# Reading an antibody interface on a bacterial RidA protein

A lysine projects from a helix on our target, a bacterial RidA family protein, with hydrophobic side chains and a loop arginine nearby. We will follow a series of antibody Fv variants across this site, comparing each with the reference, the best design up to that point. The structures and binding effects all came from computation, so take them as plausible estimates that nobody measured.

Target sequence: MSQGVRVKDTLYISGQFSHDMQGEFIGAGDIERQTQQTLDNLDRVLAGFGAERSNLAYVEIYLTDVQAHFEPCVALFKRYVGAHRPAGSLIGVTGLASPEQLVEISAIAHLN

Starting antibody: VH: QITLKESGPTLVKPTQTLTLTCTVSGFSLKYYDIHWIRQPPGKALEWLGVILLYGNTYYNAAFMSRLTITKDNSKNQVVLTMNNMDPVDTATYYCAREDPWYNYIDYWGQGTLVTVSS VL: DIQMTQSPSSLSASVGDRVTITCKASQDINNGVAWYQQKPGKAPKLLIYDATTRATGVPDRFSGSGYGTDFTFTISSLQPEDIATYFCQQTDDGVSTFGQGTKLEIK

Backbone model:
């Protein structure tokens, strides 16, 4: 599974989650640390395609506990996108691939 | 339950500085943008400015030379300061919370009438 | 700055009438419009956001439409309790503007 795939001017970005540059999971029990690391990883994938956060068209945010984690997650996402307003969904799930994972973000971006 | 309440002087003399405090309850101030909006009697709503959840501010260009918005998350308070008040600044002043996902104002304070006169 | 031009400034209608209020934005704002109801002496109350979506608890007679620069707010069958001033707002992270308002009265 690729981190992202480009088809013409469209980028399909795989779900990002909270791992560091060495592949270690970051922020067990801490939604703010996990969200920030997830966004840093998303930004890194965008940069690898020569894209920026302003190229985001659609995002999906997955949370294992929406009631507990909605506010801190969305606040950090809003800071990340600034004045840019992508479309998106925020979805509650029973679990994610890593046992301590609280958040995952997938995205579609458009170049040019 | 979510509330915002404006407090401060109801009468201010021309040239004086107005300071209003918005005290919030039922939510964490660090996760929400807070707006200040005023309404002169019988007139339209006027957007004054916003303090973003991370402390950055944006002001209406017509007021930016005399307007400052600050906050203290630990006190649940947002403060509006407006210098050089004039009788035309007589209005009801509101603080209001913006929903961070949908970007609409979901809760308004009750408002406080500030009269500027000699 | 984005200007929001709201019309009419006042409107008188009978119970049961269809009421239409418009807002025009000075530039393309996609669906970034909210509509508020303000009864005398009260703070505004959100009715419609993202141009077309009713806020929770808002009756079906209130609706919104539009995209880009031209937006419409409609009351399908006016009720006595709908006497209020209605405002549009462009919604943007950082800078916001309101329309001039429409005062609605029952004749």
């Amino acid at each position: 599974m690729s981190q992202g795939v480009r088809v013409k001017d469209t980028l399909y970005i795989s779900g990002q989650f909270s791992h560091d540059m060495q592949g270690e999971f970051i922020g067990a029990g801490d939604i703010e640390r996990q969200t920030q690391q997830t966004l840093d990883n998303l930004d890194r994938v965008l940069a690898g395609f020569g894209a920026e956060r302003s190229n985001l068209a659609y995002v999906e945010i997955y949370l294992t506990d929406v009631q507990a984690h909605f506010e801190p997650c969305v606040a950090l996402f809003k800071r990340y996108v600034g004045a840019h307003r992508p479309a998106g969904s925020l979805i509650g799930v029973t679990g994610l691939a890593s046992p301590e994972q609280l958040v995952e973000i997938s995205a579609i971006a458009h170049l040019n | 339950q979510i509330t915002l309440k404006e407090s401060g002087p109801t009468l201010v003399k021309p040239t004086q500085t107005l300071t209003l405090t918005c005290t919030v309850s039922g939510f964490s101030l660090k996760y929400y943008d807070i707006h200040w909006i005023r309404q002169p009697p019988g007139k339209a709503l006027e957007w004054l400015g916003v303090i973003l959840l991370y402390g950055n501010t944006y002001y209406n260009a017509a007021f930016m030379s005399r307007l400052t918005i600050t906050k203290d998350n630990s006190k649940n308070q947002v403060v509006l300061t407006m210098n050089n008040m004039d009788p035309v600044d007589t209005a009801t002043y509101y603080c209001a919370r913006e929903d961070p996902w949908y970007n609409y104002i979901d809760y308004w304070g009750q408002g406080t009438l500030v009269t500027v006169s000699s | 700055d984005i200007q929001m031009t709201q019309s009419p400034s006042s409107l008188s209608a009978s119970v049961g009438d269809r009421v239409t209020i418009t807002c025009k934005a000075s530039q393309d704002i996609n669906n970034g419009v909210a509509w508020y109801q303000q009864k005398p002496g009260k703070a505004p109350k959100l009715l419609i956001y993202d141009a077309t979506t009713r806020a929770t608890g808002v009756p079906d007679r209130f609706s919104g439409s539009g995209y880009g620069t031209d937006f419409t707010f409609t009351i399908s069958s006016l009720q006595p309790e709908d006497i209020a001033t209605y405002f549009c707002q462009q919604t943007d992270d950082g800078v916001s503007t309101f329309g001039q308002g429409t005062k609605l009265e029952i004749k």

Numbering runs sequentially along each chain, without an antibody numbering scheme.

In the starting model that lysine, target K78, met heavy-chain D33, E98 and N103. Heavy-chain Y31, Y32 and P100 lay along the same helix, and heavy-chain W101 reached toward the adjoining strands. The light chain faced the arginine, target R85.

## The lysine and its helix

Step 1, heavy-chain D33N, was predicted to diminish binding sharply. The aspartate had formed a salt bridge with target K78, and with asparagine the antibody could not be placed reliably. Asparagine has nearly the same shape but no charge, so the charge was probably what mattered.

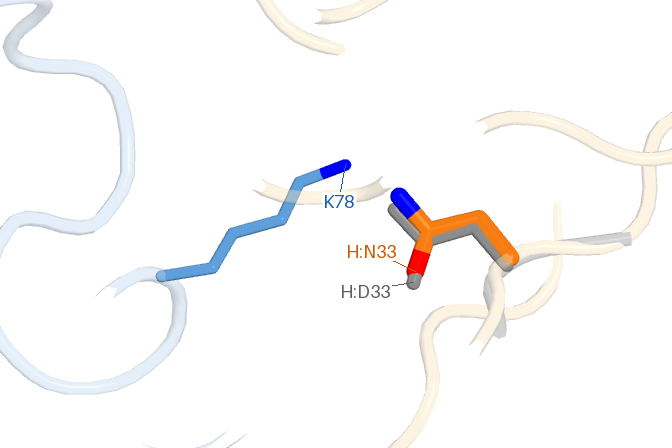
Heavy-chain D33N, overlaid on the reference pose, with the old side chain in gray, the new one in orange and target K78 in blue. These views use one predicted model apiece and draw its polar contacts as dashes; the description keeps to bonds found in a majority of the models.

Step 2 combined heavy-chain Y31E/P100Y, and predicted binding was greatly diminished. Y31 had hydrogen-bonded to target E32 and rested against target E71, P72 and A75, while P100 touched target V74. The variant's pose was too uncertain to read. A glutamate may have been repelled by its acidic neighbours, or a tyrosine may have crowded the helix.

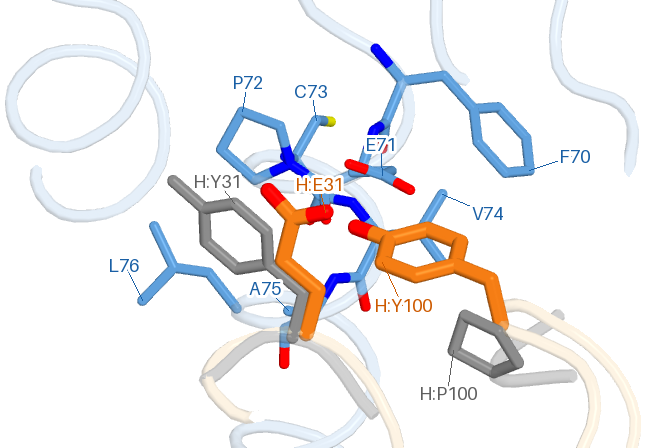
Heavy-chain Y31E/P100Y, overlaid on the reference pose, beside target residues F70 through L76.

In step 3, heavy-chain L53M/N103K with light-chain D93M was predicted to diminish binding severely. L53 had leaned on target A75, N103 had hydrogen-bonded to target K78, and D93 had grazed target K78, G82 and A83. No dependable pose emerged. Adding a positive charge and removing a negative one near a lysine seems unfavourable, though we cannot single out one substitution.

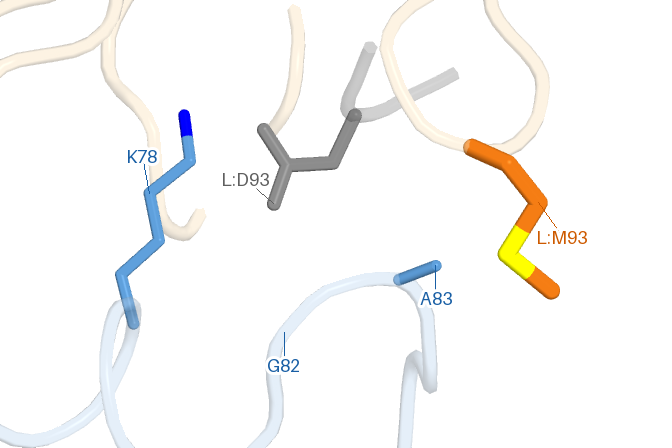
Light-chain D93M, overlaid on the reference pose, near target K78, G82 and A83.

Step 4, heavy-chain P100L, was predicted to boost binding. Where proline had reached only target V74, leucine spread across target F70, E71, V74 and A75. Its longer, branched side chain presumably covered more of the helix's nonpolar surface. That apparently outweighed losing the heavy-chain Y31 hydrogen bond to target E32 and the heavy-chain W101 contact with target F77. This variant became the reference.

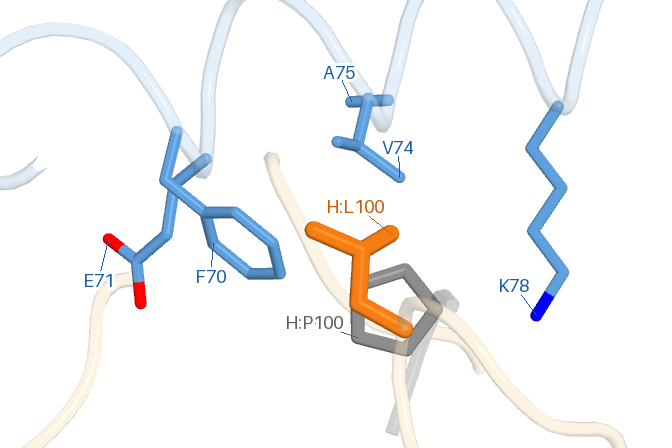
Heavy-chain P100L with target F70, E71, V74, A75 and K78.

Step 5 introduced heavy-chain Y32L/L100Y/Y102T, which greatly diminished predicted binding. Y32 had both touched and hydrogen-bonded to target E71, L100 had covered the helix, and Y102 had brushed target R85. The new contacts could not be established. Both variants with tyrosine at heavy-chain position 100 lacked a reliable pose, hinting that the ring was too bulky, but neither tested it alone.

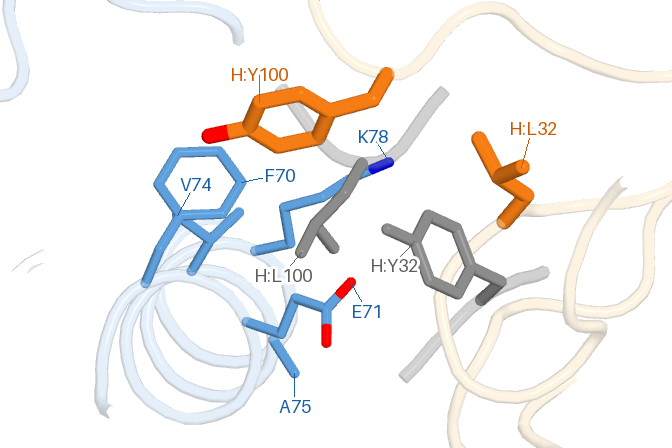
Heavy-chain Y32L/L100Y with target F70, E71, V74, A75 and K78.

## The arginine loop and the rim

In step 6, heavy-chain N56E with light-chain N30D/G94Y was predicted to boost binding. The glycine had made no lasting contact, whereas Y94 lay against target G82 and A83 and hydrogen-bonded to the latter's backbone. D30 came just within reach of target R85, and light-chain D92 gained a salt bridge to that arginine. Heavy-chain position 56 had no stable contact before or after. A ring covering the loop and extra negative charge near the arginine are both plausible explanations. All three substitutions entered the reference.

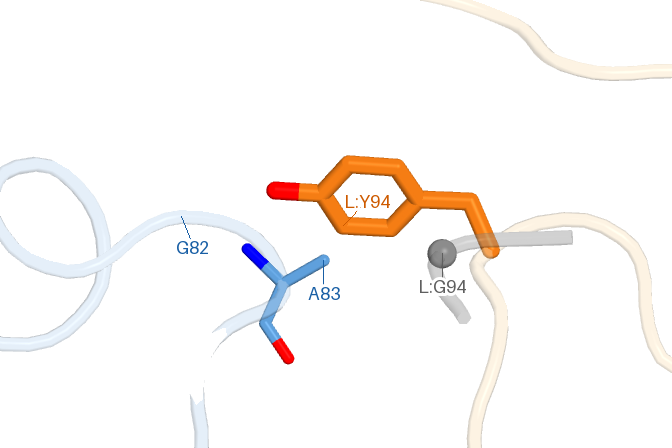
Light-chain G94Y beside target G82 and A83.

Step 7 paired heavy-chain L53S/N103S, and predicted binding received a boost. Serine 53 gave up the leucine's contact with target A75. N103 had by then been resting on target R85, which its replacement only skimmed. Elsewhere, heavy-chain K30 gained a salt bridge to target E32 and heavy-chain Y31 settled against target A75, while light-chain Y94 lost its hydrogen bond. The local contacts do not explain the gain, although smaller side chains may have let the loops seat differently. Both serines were carried forward.

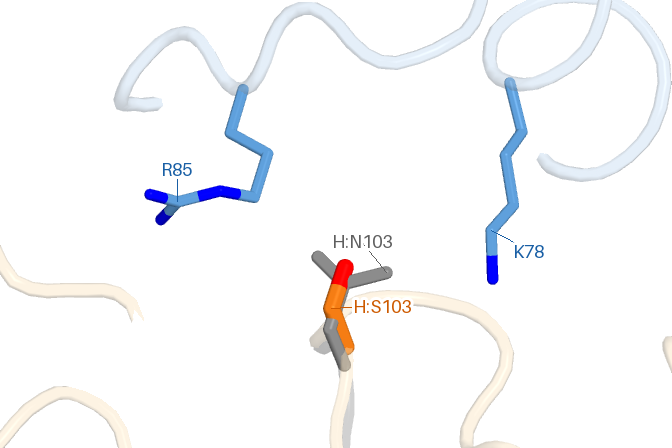
Heavy-chain N103S with target K78 and R85.

Step 8, heavy-chain S28D, left predicted binding essentially unchanged. Neither serine nor aspartate kept in contact with the target, so the added charge probably faced solvent. The reference retained its serine.

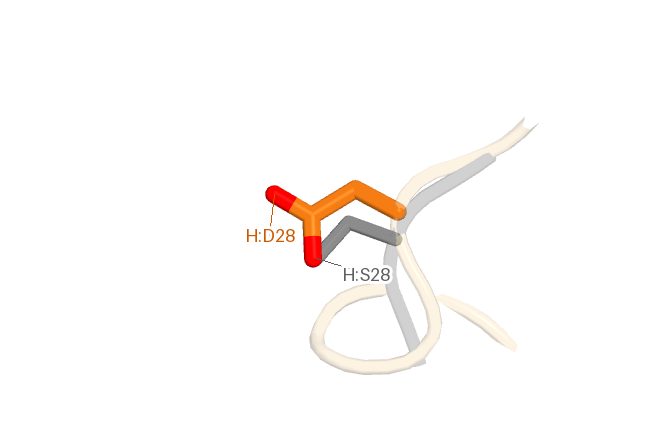
Heavy-chain S28D, with no target residue near enough to be drawn.

For step 9, heavy-chain D99Q/S103Y with light-chain Y94L was predicted to diminish binding. Position 99 kept its hydrogen bond to target K78, as a backbone interaction can when the side chain changes. Y103 added packing against target K78 and R85, and heavy-chain Y31 regained its bond to target E32. However, L94 touched target A83 without reaching G82, and target R85 lost both a hydrogen bond from light-chain N31 and the salt bridge from light-chain D92. The new packing may have come at the expense of the arginine's polar partners.

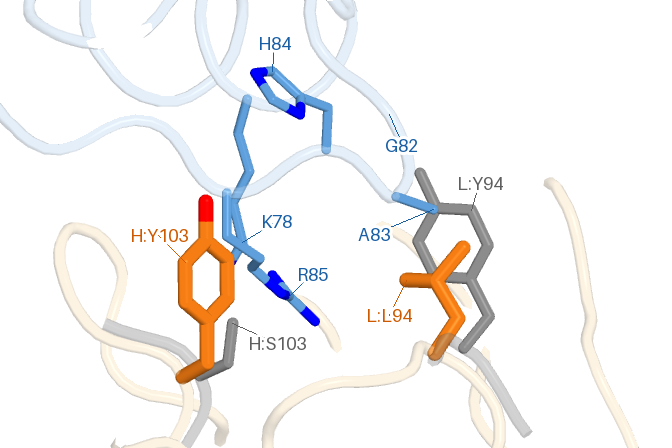
Light-chain Y94L and heavy-chain S103Y with target K78, G82, A83, H84 and R85.

## The strands and the neighbouring helix face

Step 10 joined heavy-chain W101V to light-chain D50Y and was predicted to diminish binding steeply. The tryptophan had spanned target I61, V74, G88, S89 and L90, while valine reached only target F70. Light-chain position 50, a salt-bridge partner of target R85 at the start, now made only glancing contact with it as either residue. Heavy-chain Y31 recovered its bond to target E32. Lost contact with the strands seems the likelier cause, though the pair was not separated.

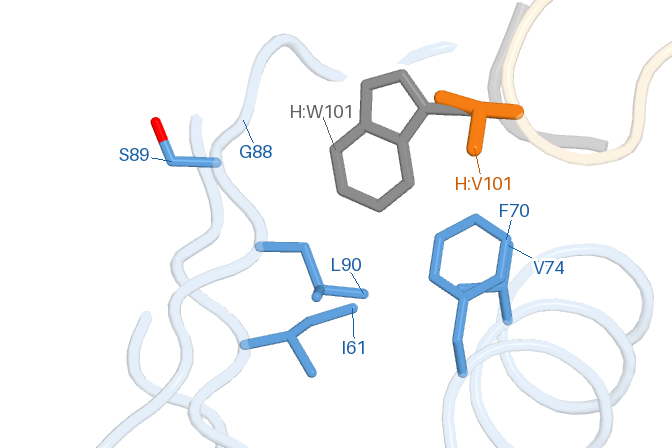
Heavy-chain W101V with target I61, F70, V74, G88, S89 and L90.

With heavy-chain Y31N and light-chain G32D, step 11 diminished predicted binding. The asparagine kept contact with target E71 and A75 but lost target P72, a natural partner for an aromatic ring. The new aspartate formed a salt bridge to target R85, which glycine had hardly reached, yet light-chain N31 and D92 both lost their bonds to it. Notice that a new salt bridge can replace existing interactions without adding to them.

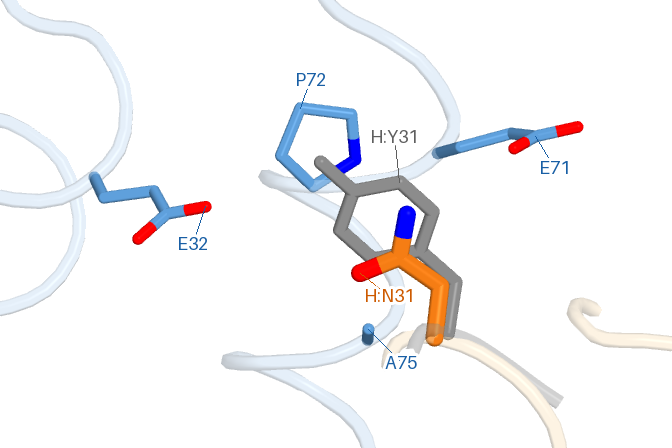
Heavy-chain Y31N with target E32, E71, P72 and A75.

Step 12, heavy-chain L100T/S103Y with light-chain T91E, was predicted to diminish binding. The smaller, more polar threonine held target F70 and V74 but let go of E71 and A75. Y103 pressed against target K78 and R85, and E91 turned a faint contact with that arginine into a salt bridge and a backbone hydrogen bond. Heavy-chain Y31 also bonded to target E32. Against those gains, light-chain N31 and D92 lost their bonds to target R85, and light-chain Y94 left target A83. Thinner helix coverage and a rearranged loop contact could each have contributed.

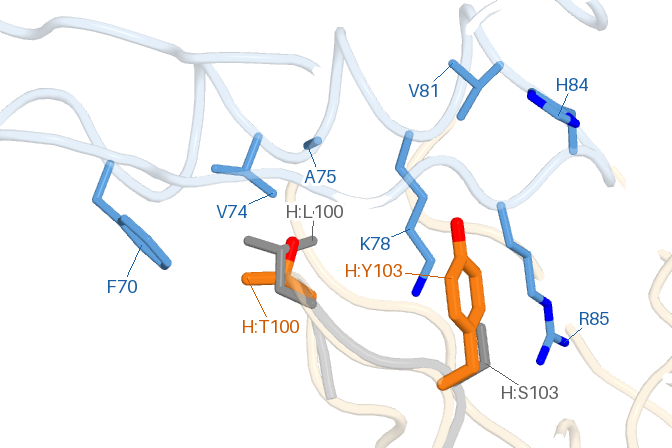
Heavy-chain L100T/S103Y with target F70, V74, A75, K78 and R85.

In step 13, heavy-chain K30R/Y31T/Y32R greatly diminished predicted binding. R30 preserved the salt bridge to target E32. T31 still touched target E71 and A75 and added a hydrogen bond to E71, but no longer covered target P72. R32 exchanged the tyrosine's packing and hydrogen bond for a salt bridge with target E71. These contacts hardly explain so large a drop. Perhaps exposed polar pairs, which compete with water, could not replace the aromatic surfaces.

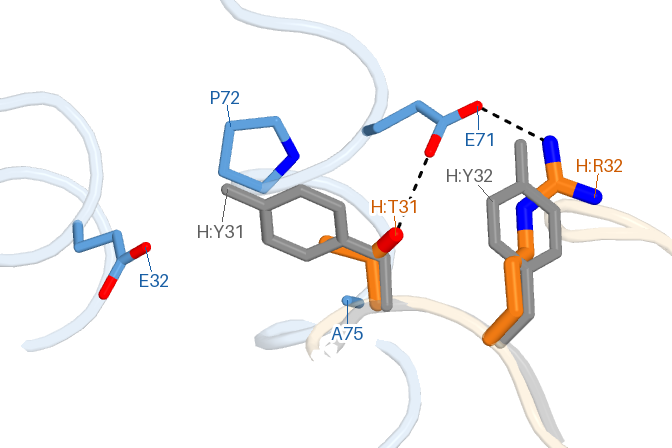
Heavy-chain Y31T/Y32R with target E32, E71, P72 and A75.

Step 14 brought heavy-chain Y31M/D33W/L100I, predicted to diminish binding drastically. W33 lay against target E71, A75 and K78 and hydrogen-bonded to E71, but the aspartate's salt bridge was gone and the whole pose moved. M31 left the tyrosine's partners for target F70. I100 kept target F70 and V74, lost E71 and A75, and made a backbone hydrogen bond to target K78. Heavy-chain K30 and Y32 lost their holds on the target's glutamates, and fresh contacts from heavy-chain Y54 and S103 and light-chain I29 did not compensate. A bulky ring replacing a charged anchor may have displaced the antibody, although the other substitutions could share the blame.

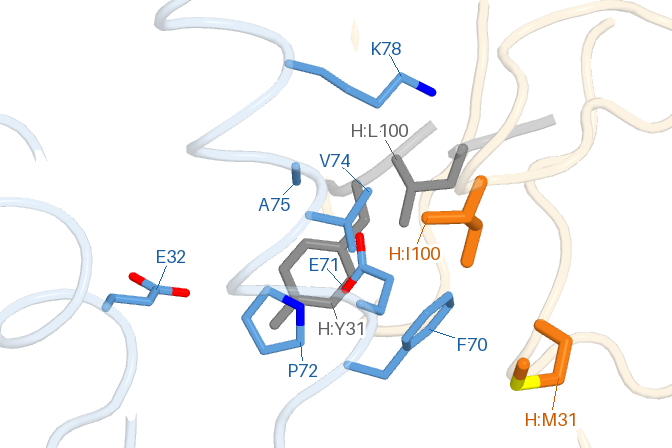
Heavy-chain Y31M/L100I with target E32, F70, E71, P72, V74, A75 and K78.

Step 15, heavy-chain W101M, was predicted to diminish binding. Methionine touched target F70 and V74 on the helix but missed the strand residues that tryptophan had covered, target I61, G88, S89 and L90. This substitution stood alone, and it suggests that being hydrophobic was not enough without the breadth of the indole ring.

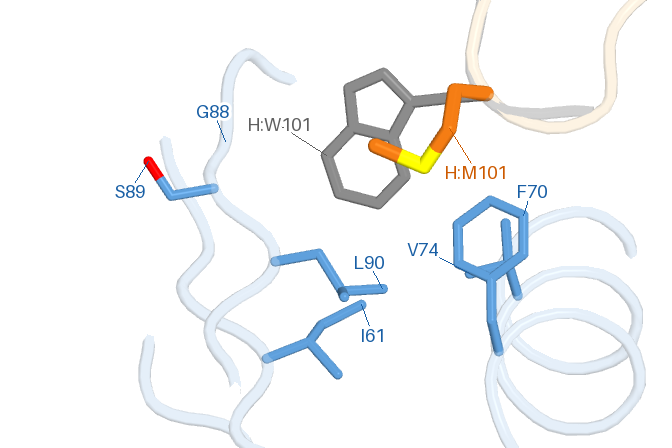
Heavy-chain W101M with target I61, F70, V74, G88, S89 and L90.

## The whole interface

The best design overall was the reference from step 7, carrying heavy-chain L53S/N56E/P100L/N103S and light-chain N30D/G94Y. Together these substitutions were predicted to boost binding greatly over the starting antibody.

Final antibody: VH: QITLKESGPTLVKPTQTLTLTCTVSGFSLKYYDIHWIRQPPGKALEWLGVILSYGETYYNAAFMSRLTITKDNSKNQVVLTMNNMDPVDTATYYCAREDLWYSYIDYWGQGTLVTVSS VL: DIQMTQSPSSLSASVGDRVTITCKASQDIDNGVAWYQQKPGKAPKLLIYDATTRATGVPDRFSGSGYGTDFTFTISSLQPEDIATYFCQQTDDYVSTFGQGTKLEIK

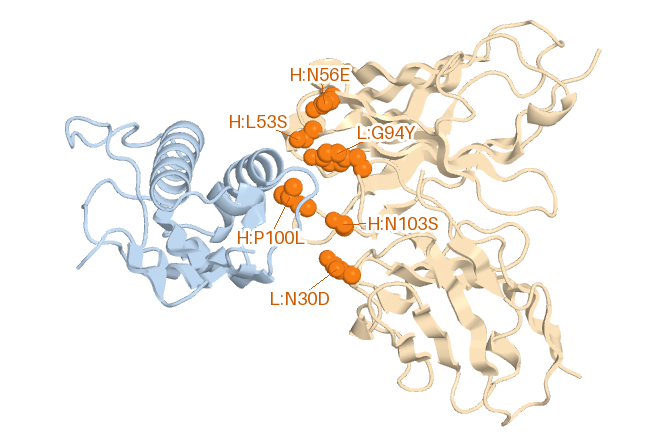
The final complex, with the target in pale blue, the antibody in pale orange and the side chains that differ from the start as orange spheres.

So what did this target want from a binder? At target K78, the predictions favoured negative charge, supplied by heavy-chain D33 alongside E98, which was never varied. For the hydrophobic surface, they favoured leucine at heavy-chain position 100 against the helix and tryptophan at 101 reaching the strands. Near target E71 and P72, the best design kept the aromatic heavy-chain Y31 and Y32, with heavy-chain K30 pairing with target E32.

At the loop, the favoured arrangement had light-chain Y94 over target G82 and A83, light-chain N31 and D92 holding target R85, and a small residue at heavy-chain position 103. That picture, like the case for heavy-chain Y31 and Y32, rested on combined substitutions.

The predictions argued against neutralising heavy-chain D33 or shrinking heavy-chain W101. More tentatively, they discouraged tyrosine at heavy-chain position 100, positive charge beside target K78, and new contacts to target R85 that displace its existing partners.